A tyrosine stood out on a helix of the target, a B-like cyclin from Pentapetalae, in a site that also held threonines, aliphatic side chains and several charged residues. The binder was a nanobody of 113 residues.

Target sequence: MIYTTIDTFYLTDQQLTNSPSRKDGIDEATETTLRIYGCDLIQESGILLRLPQAVIATAQVLFHRFYCKKSFAQFNVKKVAASCVWLASKLEENPRKARQVLIIFHRMECKRENLPMEYLDFYSKV

Starting nanobody: EVQLVESGGGVVQPGGSLRLSCVASRITVRNHIIAWYRQTPGNQRDWLATILTSGGTSYADSVKGRFTVSRDNAKNTVYLQMNSLRPEDTALYYCRDFTSDYWGQGTLVTVSS

All structures and outcomes here were computed, not measured, with each effect judged by comparing predicted interfaces. A script made each variant from the best design so far, called the parent. Numbering runs sequentially along each chain and follows no antibody scheme.

## Variant 1: T99I

T99I replaced a CDR3 threonine that rested against the target's Tyr37. The predicted interface after this edit was far more stable, and the variant became the parent. Ile99 kept the Tyr37 contact, reached the target's Lys78 and made a backbone hydrogen bond to its Asn76. The larger nonpolar side chain probably suited the tyrosine ring and the hydrocarbon stem of the lysine, although CDR2 contacts shifted too.

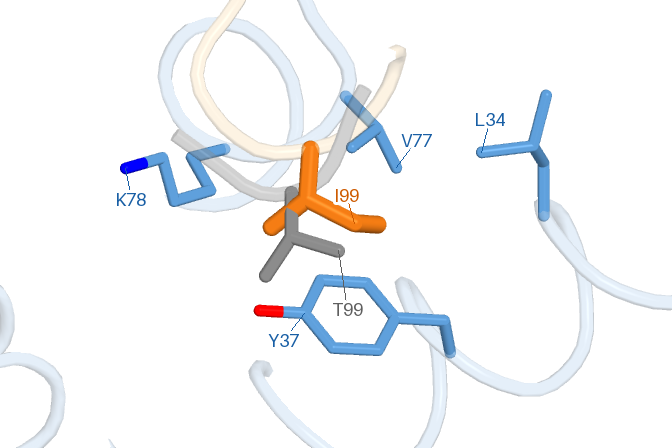
T99I, with the old side chain in gray, the new one in orange, and target residues Leu34, Tyr37, Val77 and Lys78 in blue. Throughout, dashed lines are the polar contacts of just the one model drawn; only those that persist from model to model count as bonds in the text.

## Variant 2: S100Y

S100Y enlarged a CDR3 serine that only grazed the target's Asn76 and Lys78. It amounted to a downgrade in predicted binding and was dropped. Tyr100 lay against the target's Glu109 and hydrogen-bonded to it, so the contacts did not explain the loss. Accommodating the bulky ring may have cost more than it returned.

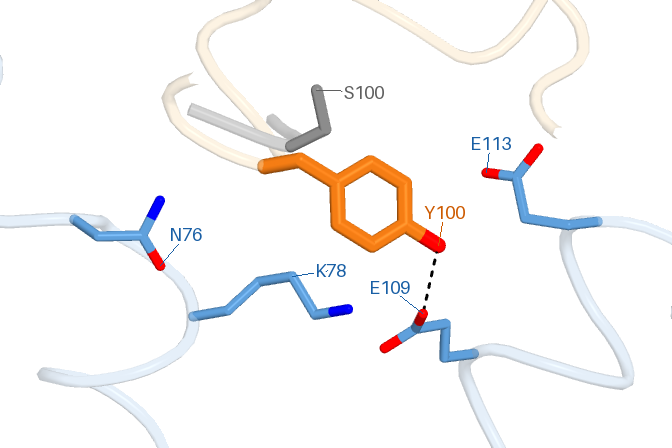
S100Y beside target residues Asn76, Lys78, Glu109 and Glu113.

## Variant 3: I33P

I33P altered a CDR1 isoleucine that sat against the target's Thr33 and Leu34. Relative to the parent, the variant reduced modelled binding and was set aside. Pro33 held on to Thr33 alone, and the binder's Ile27 lost contact with the target's Glu113. Proline restricts the backbone and lacks an amide hydrogen, which may have distorted CDR1.

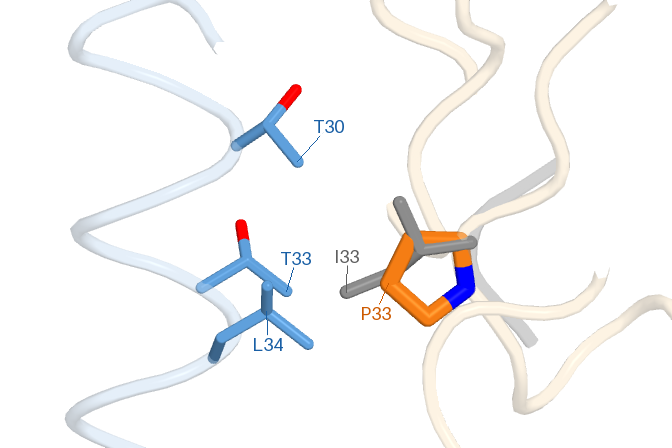
I33P with target residues Thr30, Thr33 and Leu34.

## Variant 4: T28Q and T53N

T28Q changed a CDR1 threonine whose backbone hydrogen-bonded to the target's Glu113, and T53N changed a CDR2 threonine that skimmed the target's Thr33. Once both were introduced, the predicted interaction strengthened, and both were carried forward.

Gln28 kept the backbone bond, lay along Glu113 and added a hydrogen bond to that residue's main chain. The binder's Asn31 also bonded to the backbone of the target's Arg112, while Asn53 stayed peripheral. The contacts pointed toward the longer reach of glutamine, but neither edit was tested alone.

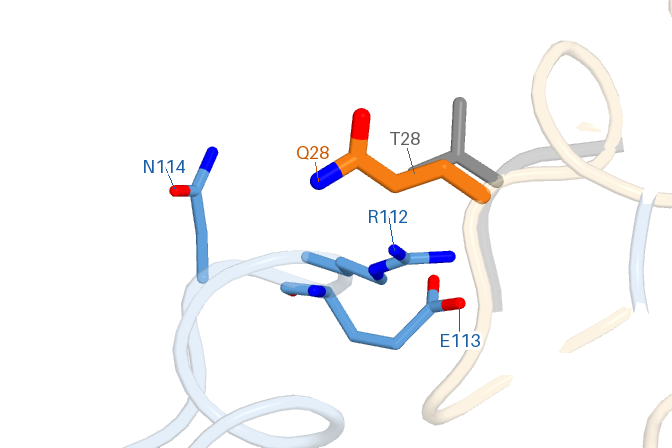
T28Q near target residues Arg112, Glu113 and Asn114.

## Variant 5: T50I and S58G

In CDR2, T50I replaced a threonine then in faint contact with the target's Thr30, and S58G removed a serine hydrogen-bonded to the target's Asp27. The model indicated a much weaker interface, so the parent stayed. Ile50 settled against Thr30, but Gly58 hardly reached Asp27, and the binder's Phe98 came away from Thr30. The lost bond, a looser backbone or crowding by isoleucine could each have contributed.

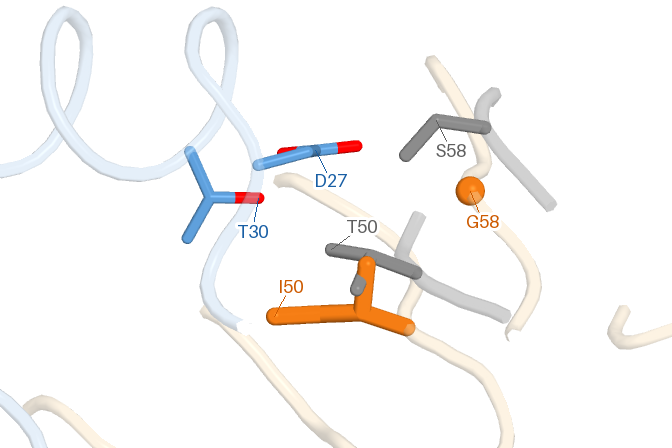
S58G and T50I with target residues Asp27 and Thr30.

## Variant 6: S58A

S58A removed just the hydroxyl through which the binder's Ser58 bonded to the target's Asp27. The resulting interface was computed to be less stable, and the edit was discarded. Ala58 made only glancing contact with Asp27, and nothing else changed. A methyl group was probably too small to compensate for the lost hydrogen bond.

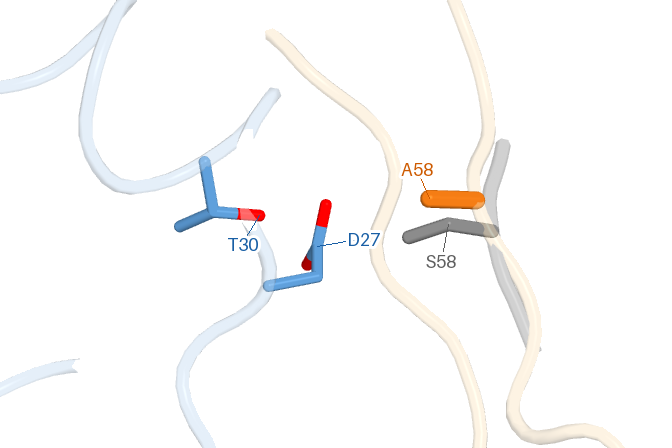
S58A facing target residues Asp27 and Thr30.

## Variant 7: F98V and S100G

In CDR3, F98V shrank a phenylalanine that spanned the target's Ile26, Thr30 and Leu34, while S100G removed the serine near its Asn76 and Lys78. The pair counted as a large downgrade to predicted binding and was not kept. Val98 reached only Leu34, Gly100 remained marginal, and the binder's Leu52 and Asp101 also lost contacts. Valine probably left a nonpolar patch underfilled, though glycine may also have loosened the loop.

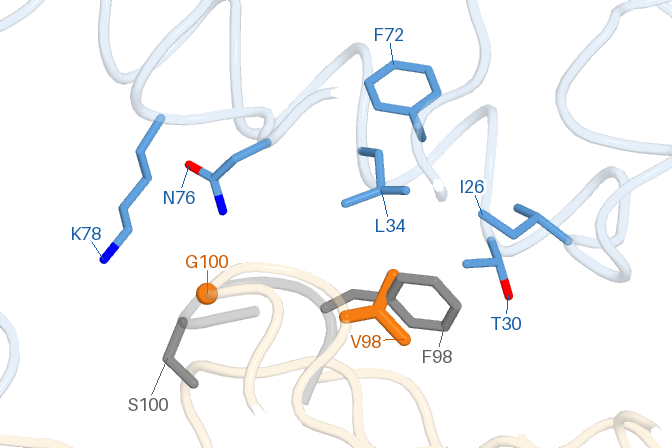
F98V and S100G among target residues Ile26, Thr30, Leu34, Phe72, Asn76 and Lys78.

## Variant 8: H32N

H32N replaced a CDR1 histidine that leaned on the target's Glu113 and hydrogen-bonded to it. This did essentially nothing to modelled binding, and the parent was retained. Asn32 gave up the close packing but preserved the bond, suggesting that a hydrogen-bond donor could serve here without a ring.

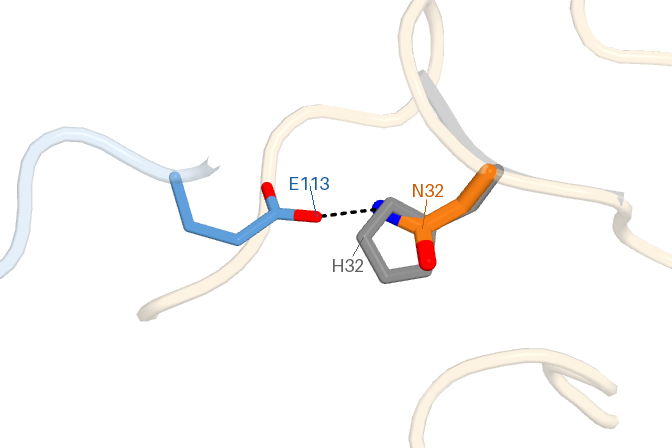
H32N next to the target's Glu113.

## Variant 9: I27S

I27S put a small polar residue in place of a CDR1 isoleucine that touched the target's Glu113. With serine introduced, the predicted interaction persisted about as before, and the edit was not adopted. Ser27 scarcely met Glu113, so the nonpolar contact with this charged residue had probably been worth little.

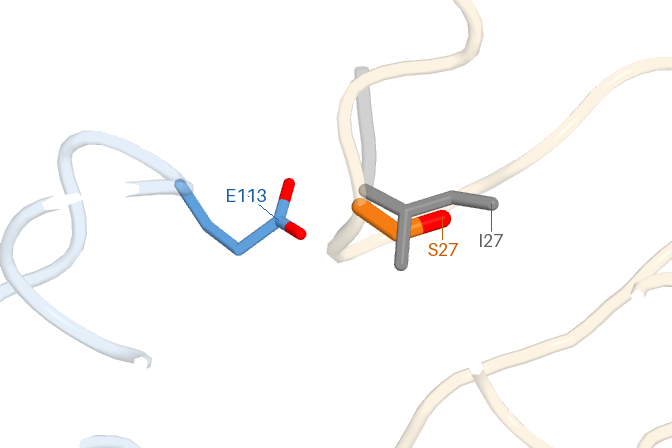
I27S alongside the target's Glu113.

## Variant 10: S58V

S58V exchanged the binder's serine, with its hydrogen bond to the target's Asp27, for a branched nonpolar residue. According to the model, the interface remained about as strong, and the parent stood. Val58 pressed against Asp27 without bonding to it. That packing plausibly made up for the missing bond in a way the smaller alanine could not.

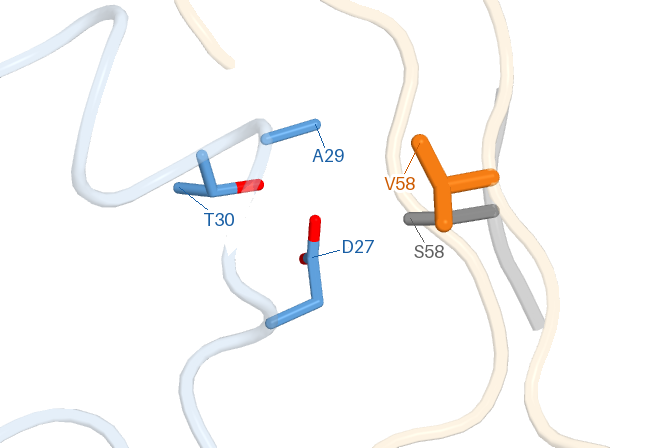
S58V with target residues Asp27, Ala29 and Thr30.

## Variant 11: I99N

I99N replaced the CDR3 isoleucine that contacted the target's Tyr37 and Lys78 and bonded through its backbone to Asn76. The modelled interface afterward was far less stable, so isoleucine stayed. Of those partners, Asn99 retained only Tyr37, just as threonine had. Since asparagine is roughly as large as isoleucine, nonpolar character appeared to matter here.

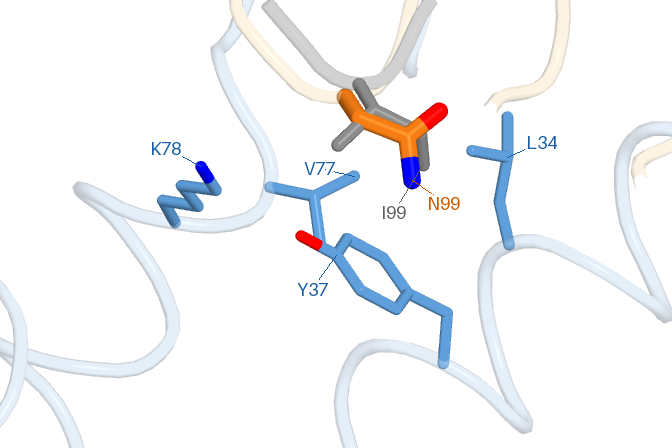
I99N amid target residues Leu34, Tyr37, Val77 and Lys78.

## Variant 12: N53G

N53G stripped the side chain from a CDR2 asparagine that merely brushed the target's Thr33. It proved a major downgrade to expected binding and was rejected. Gly53 had no lasting contact with the target, and the neighboring Leu52 slipped off the target's Thr30. These small changes hardly explained so large an effect, but glycine may have made CDR2 too flexible to hold its shape.

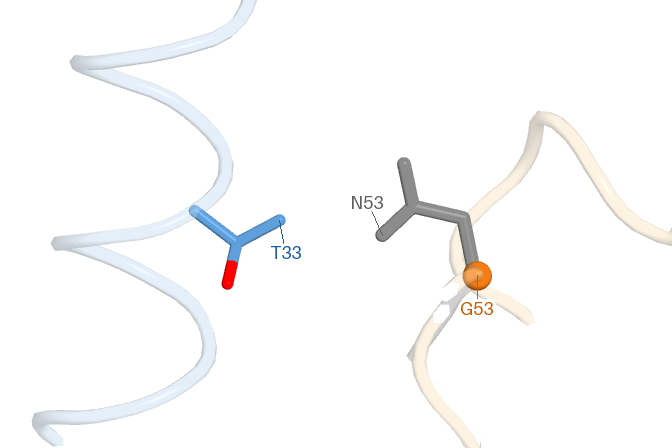
N53G near the target's Thr33.

## Variant 13: L52F and R96H

L52F enlarged a CDR2 leucine lying across the target's Ala29, Thr30 and Thr33. R96H replaced a CDR3 arginine that touched the target's Ala73 and bonded to its backbone. Together they improved predicted binding over the parent, and this variant took its place.

Phe52 covered the same helical patch, while His96 made no persistent target contact. Hydrogen bonds formed from the binder's Thr50 and Asp101 to the target's Thr30 and Asn76, respectively. The ring may have fitted the helix better, or losing arginine may have freed Asp101, and the two effects were not separated.

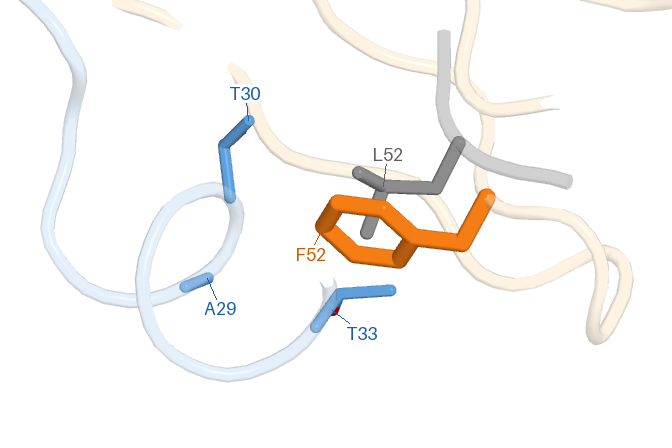
L52F over target residues Ala29, Thr30 and Thr33.

## Variant 14: Q28H and D101N

Q28H changed the CDR1 glutamine bonded to the target's Glu113, and D101N neutralized the CDR3 aspartate that touched and bonded to the target's Asn76. Once these were in place, the computed interaction weakened, and neither was kept. His28 and Asn101 reproduced the old contacts, and Asn101 added a bond to the backbone of the target's Phe72. The contacts therefore gave no reason for the decline.

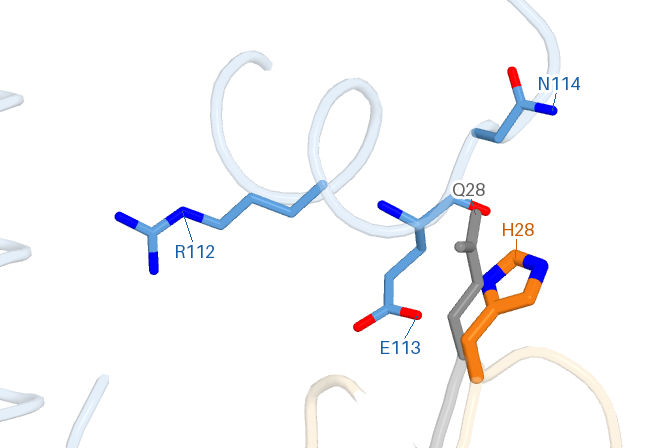
Q28H beside target residues Arg112, Glu113 and Asn114.

## Variant 15: R26K and Q28W

In CDR1, R26K replaced an arginine at the fringe of the target's Glu113 and Leu115, and Q28W replaced the glutamine bonded to Glu113. The model predicted a weaker interface, leaving the parent in place. Lys26 had no stable target contact, while Trp28 preserved the glutamine's interactions. Elsewhere, hydrogen bonds were gained, but the one from the binder's Asp101 to the target's Asn76 disappeared. A ring may suit position 28 poorly, although both rings tried there came with a second edit.

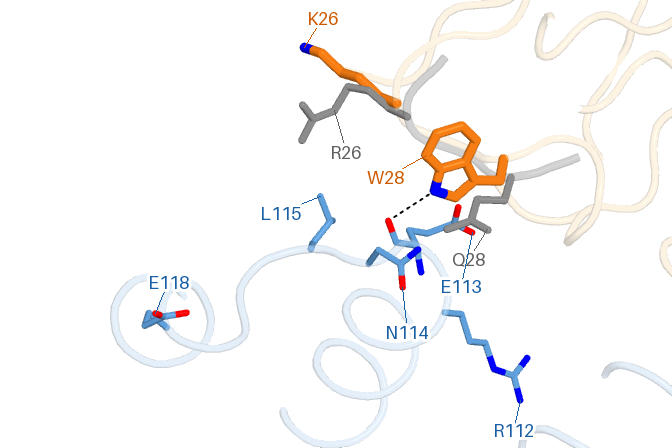
Q28W and R26K with target residues Arg112, Glu113, Asn114, Leu115 and Glu118.

## Variant 16: I27E and D101L

I27E put a charge on a CDR1 position by now only lightly touching the target's Glu113, and D101L removed the aspartate bonded to the target's Asn76. The predicted interface was about as stable as before, and the parent was unchanged.

Glu27 contacted Glu113, close to the like charges of that residue and the target's Glu109. Leu101 spread along the target from Ala73 to Asn76, and the binder's Asn31 took over from His32 in bonding to Glu113. Wider packing may have offset repulsion, or both edits may have mattered little.

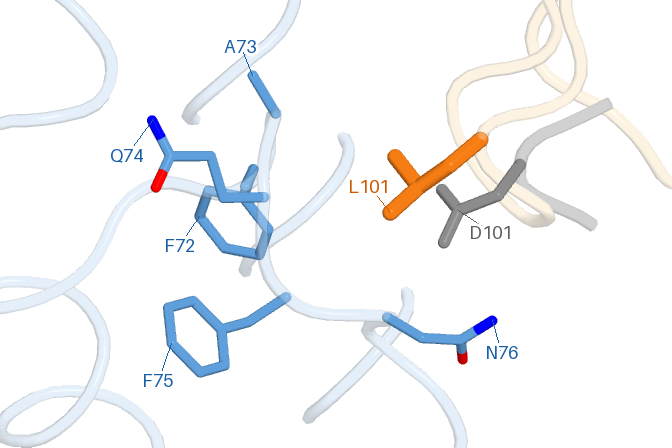
D101L along target residues Phe72, Ala73, Gln74, Phe75 and Asn76.

## Variant 17: I33V and D101S

I33V shortened the CDR1 isoleucine then nestled against the target's Thr33, Leu34 and Tyr37, while D101S shortened the aspartate at the target's Asn76. The pair was roughly neutral for predicted binding and was not taken forward. Val33 made only light contact with the helix, and Ser101 kept a hydrogen bond to Asn76. Tolerance of this looser fit suggested that the earlier proline had acted mainly through the backbone.

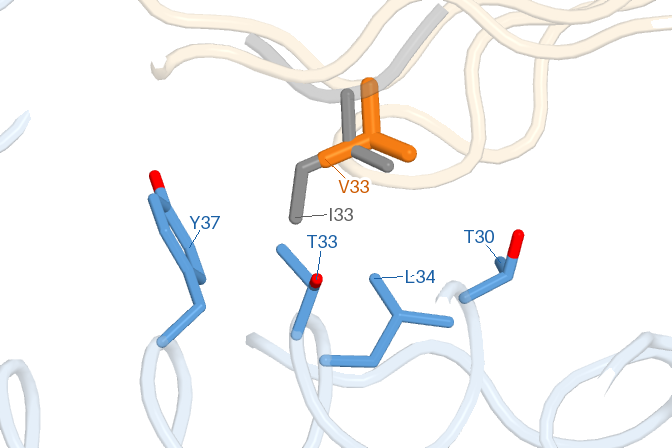
I33V with target residues Thr30, Thr33, Leu34 and Tyr37.

## The resulting design and what the predictions favored

The best design was variant 13, carrying T28Q, L52F, T53N, R96H and T99I. Its interface was predicted with confidence, and its modelled binding was far better than that of the starting nanobody.

Final nanobody: EVQLVESGGGVVQPGGSLRLSCVASRIQVRNHIIAWYRQTPGNQRDWLATIFNSGGTSYADSVKGRFTVSRDNAKNTVYLQMNSLRPEDTALYYCHDFISDYWGQGTLVTVSS

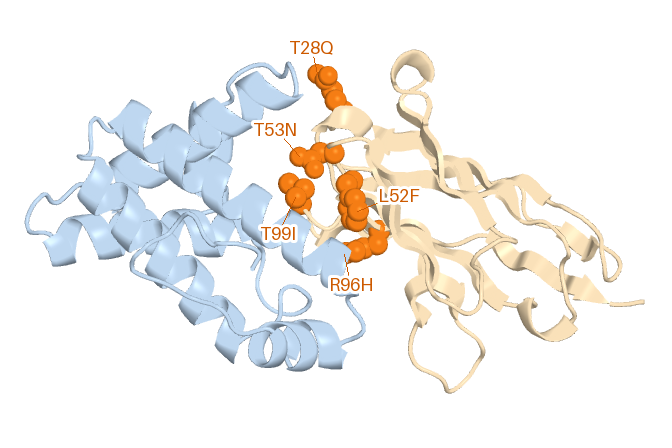
The whole final complex, with the target in pale blue, the binder in pale orange, and side chains that differ from the start as orange spheres.

The predictions favored substantial nonpolar side chains against the target's helices. The clearest case was the binder's Ile99 against the target's Tyr37 and Lys78, where threonine and asparagine both fared far worse. The binder's Phe98 covered the target's Ile26, Thr30 and Leu34, and its Phe52 covered Ala29, Thr30 and Thr33, though support for both rings came from paired edits.

Around this core, the favored design used polar contacts: binder Gln28 and His32 with target Glu113, binder Thr50 with target Thr30, and binder Asp101 with target Asn76. Binder position 58 did best with a side chain that engaged the target's Asp27, whether by serine's hydrogen bond or valine's packing. Binder positions 27 and 32 tolerated change, as did 101 in some pairings.

In the binder, the predictions argued against proline at 33, glycine at 53, alanine at 58 and tyrosine at 100. Less certainly, they also disfavored rings at 28, glycine at 58 and a smaller side chain at 98.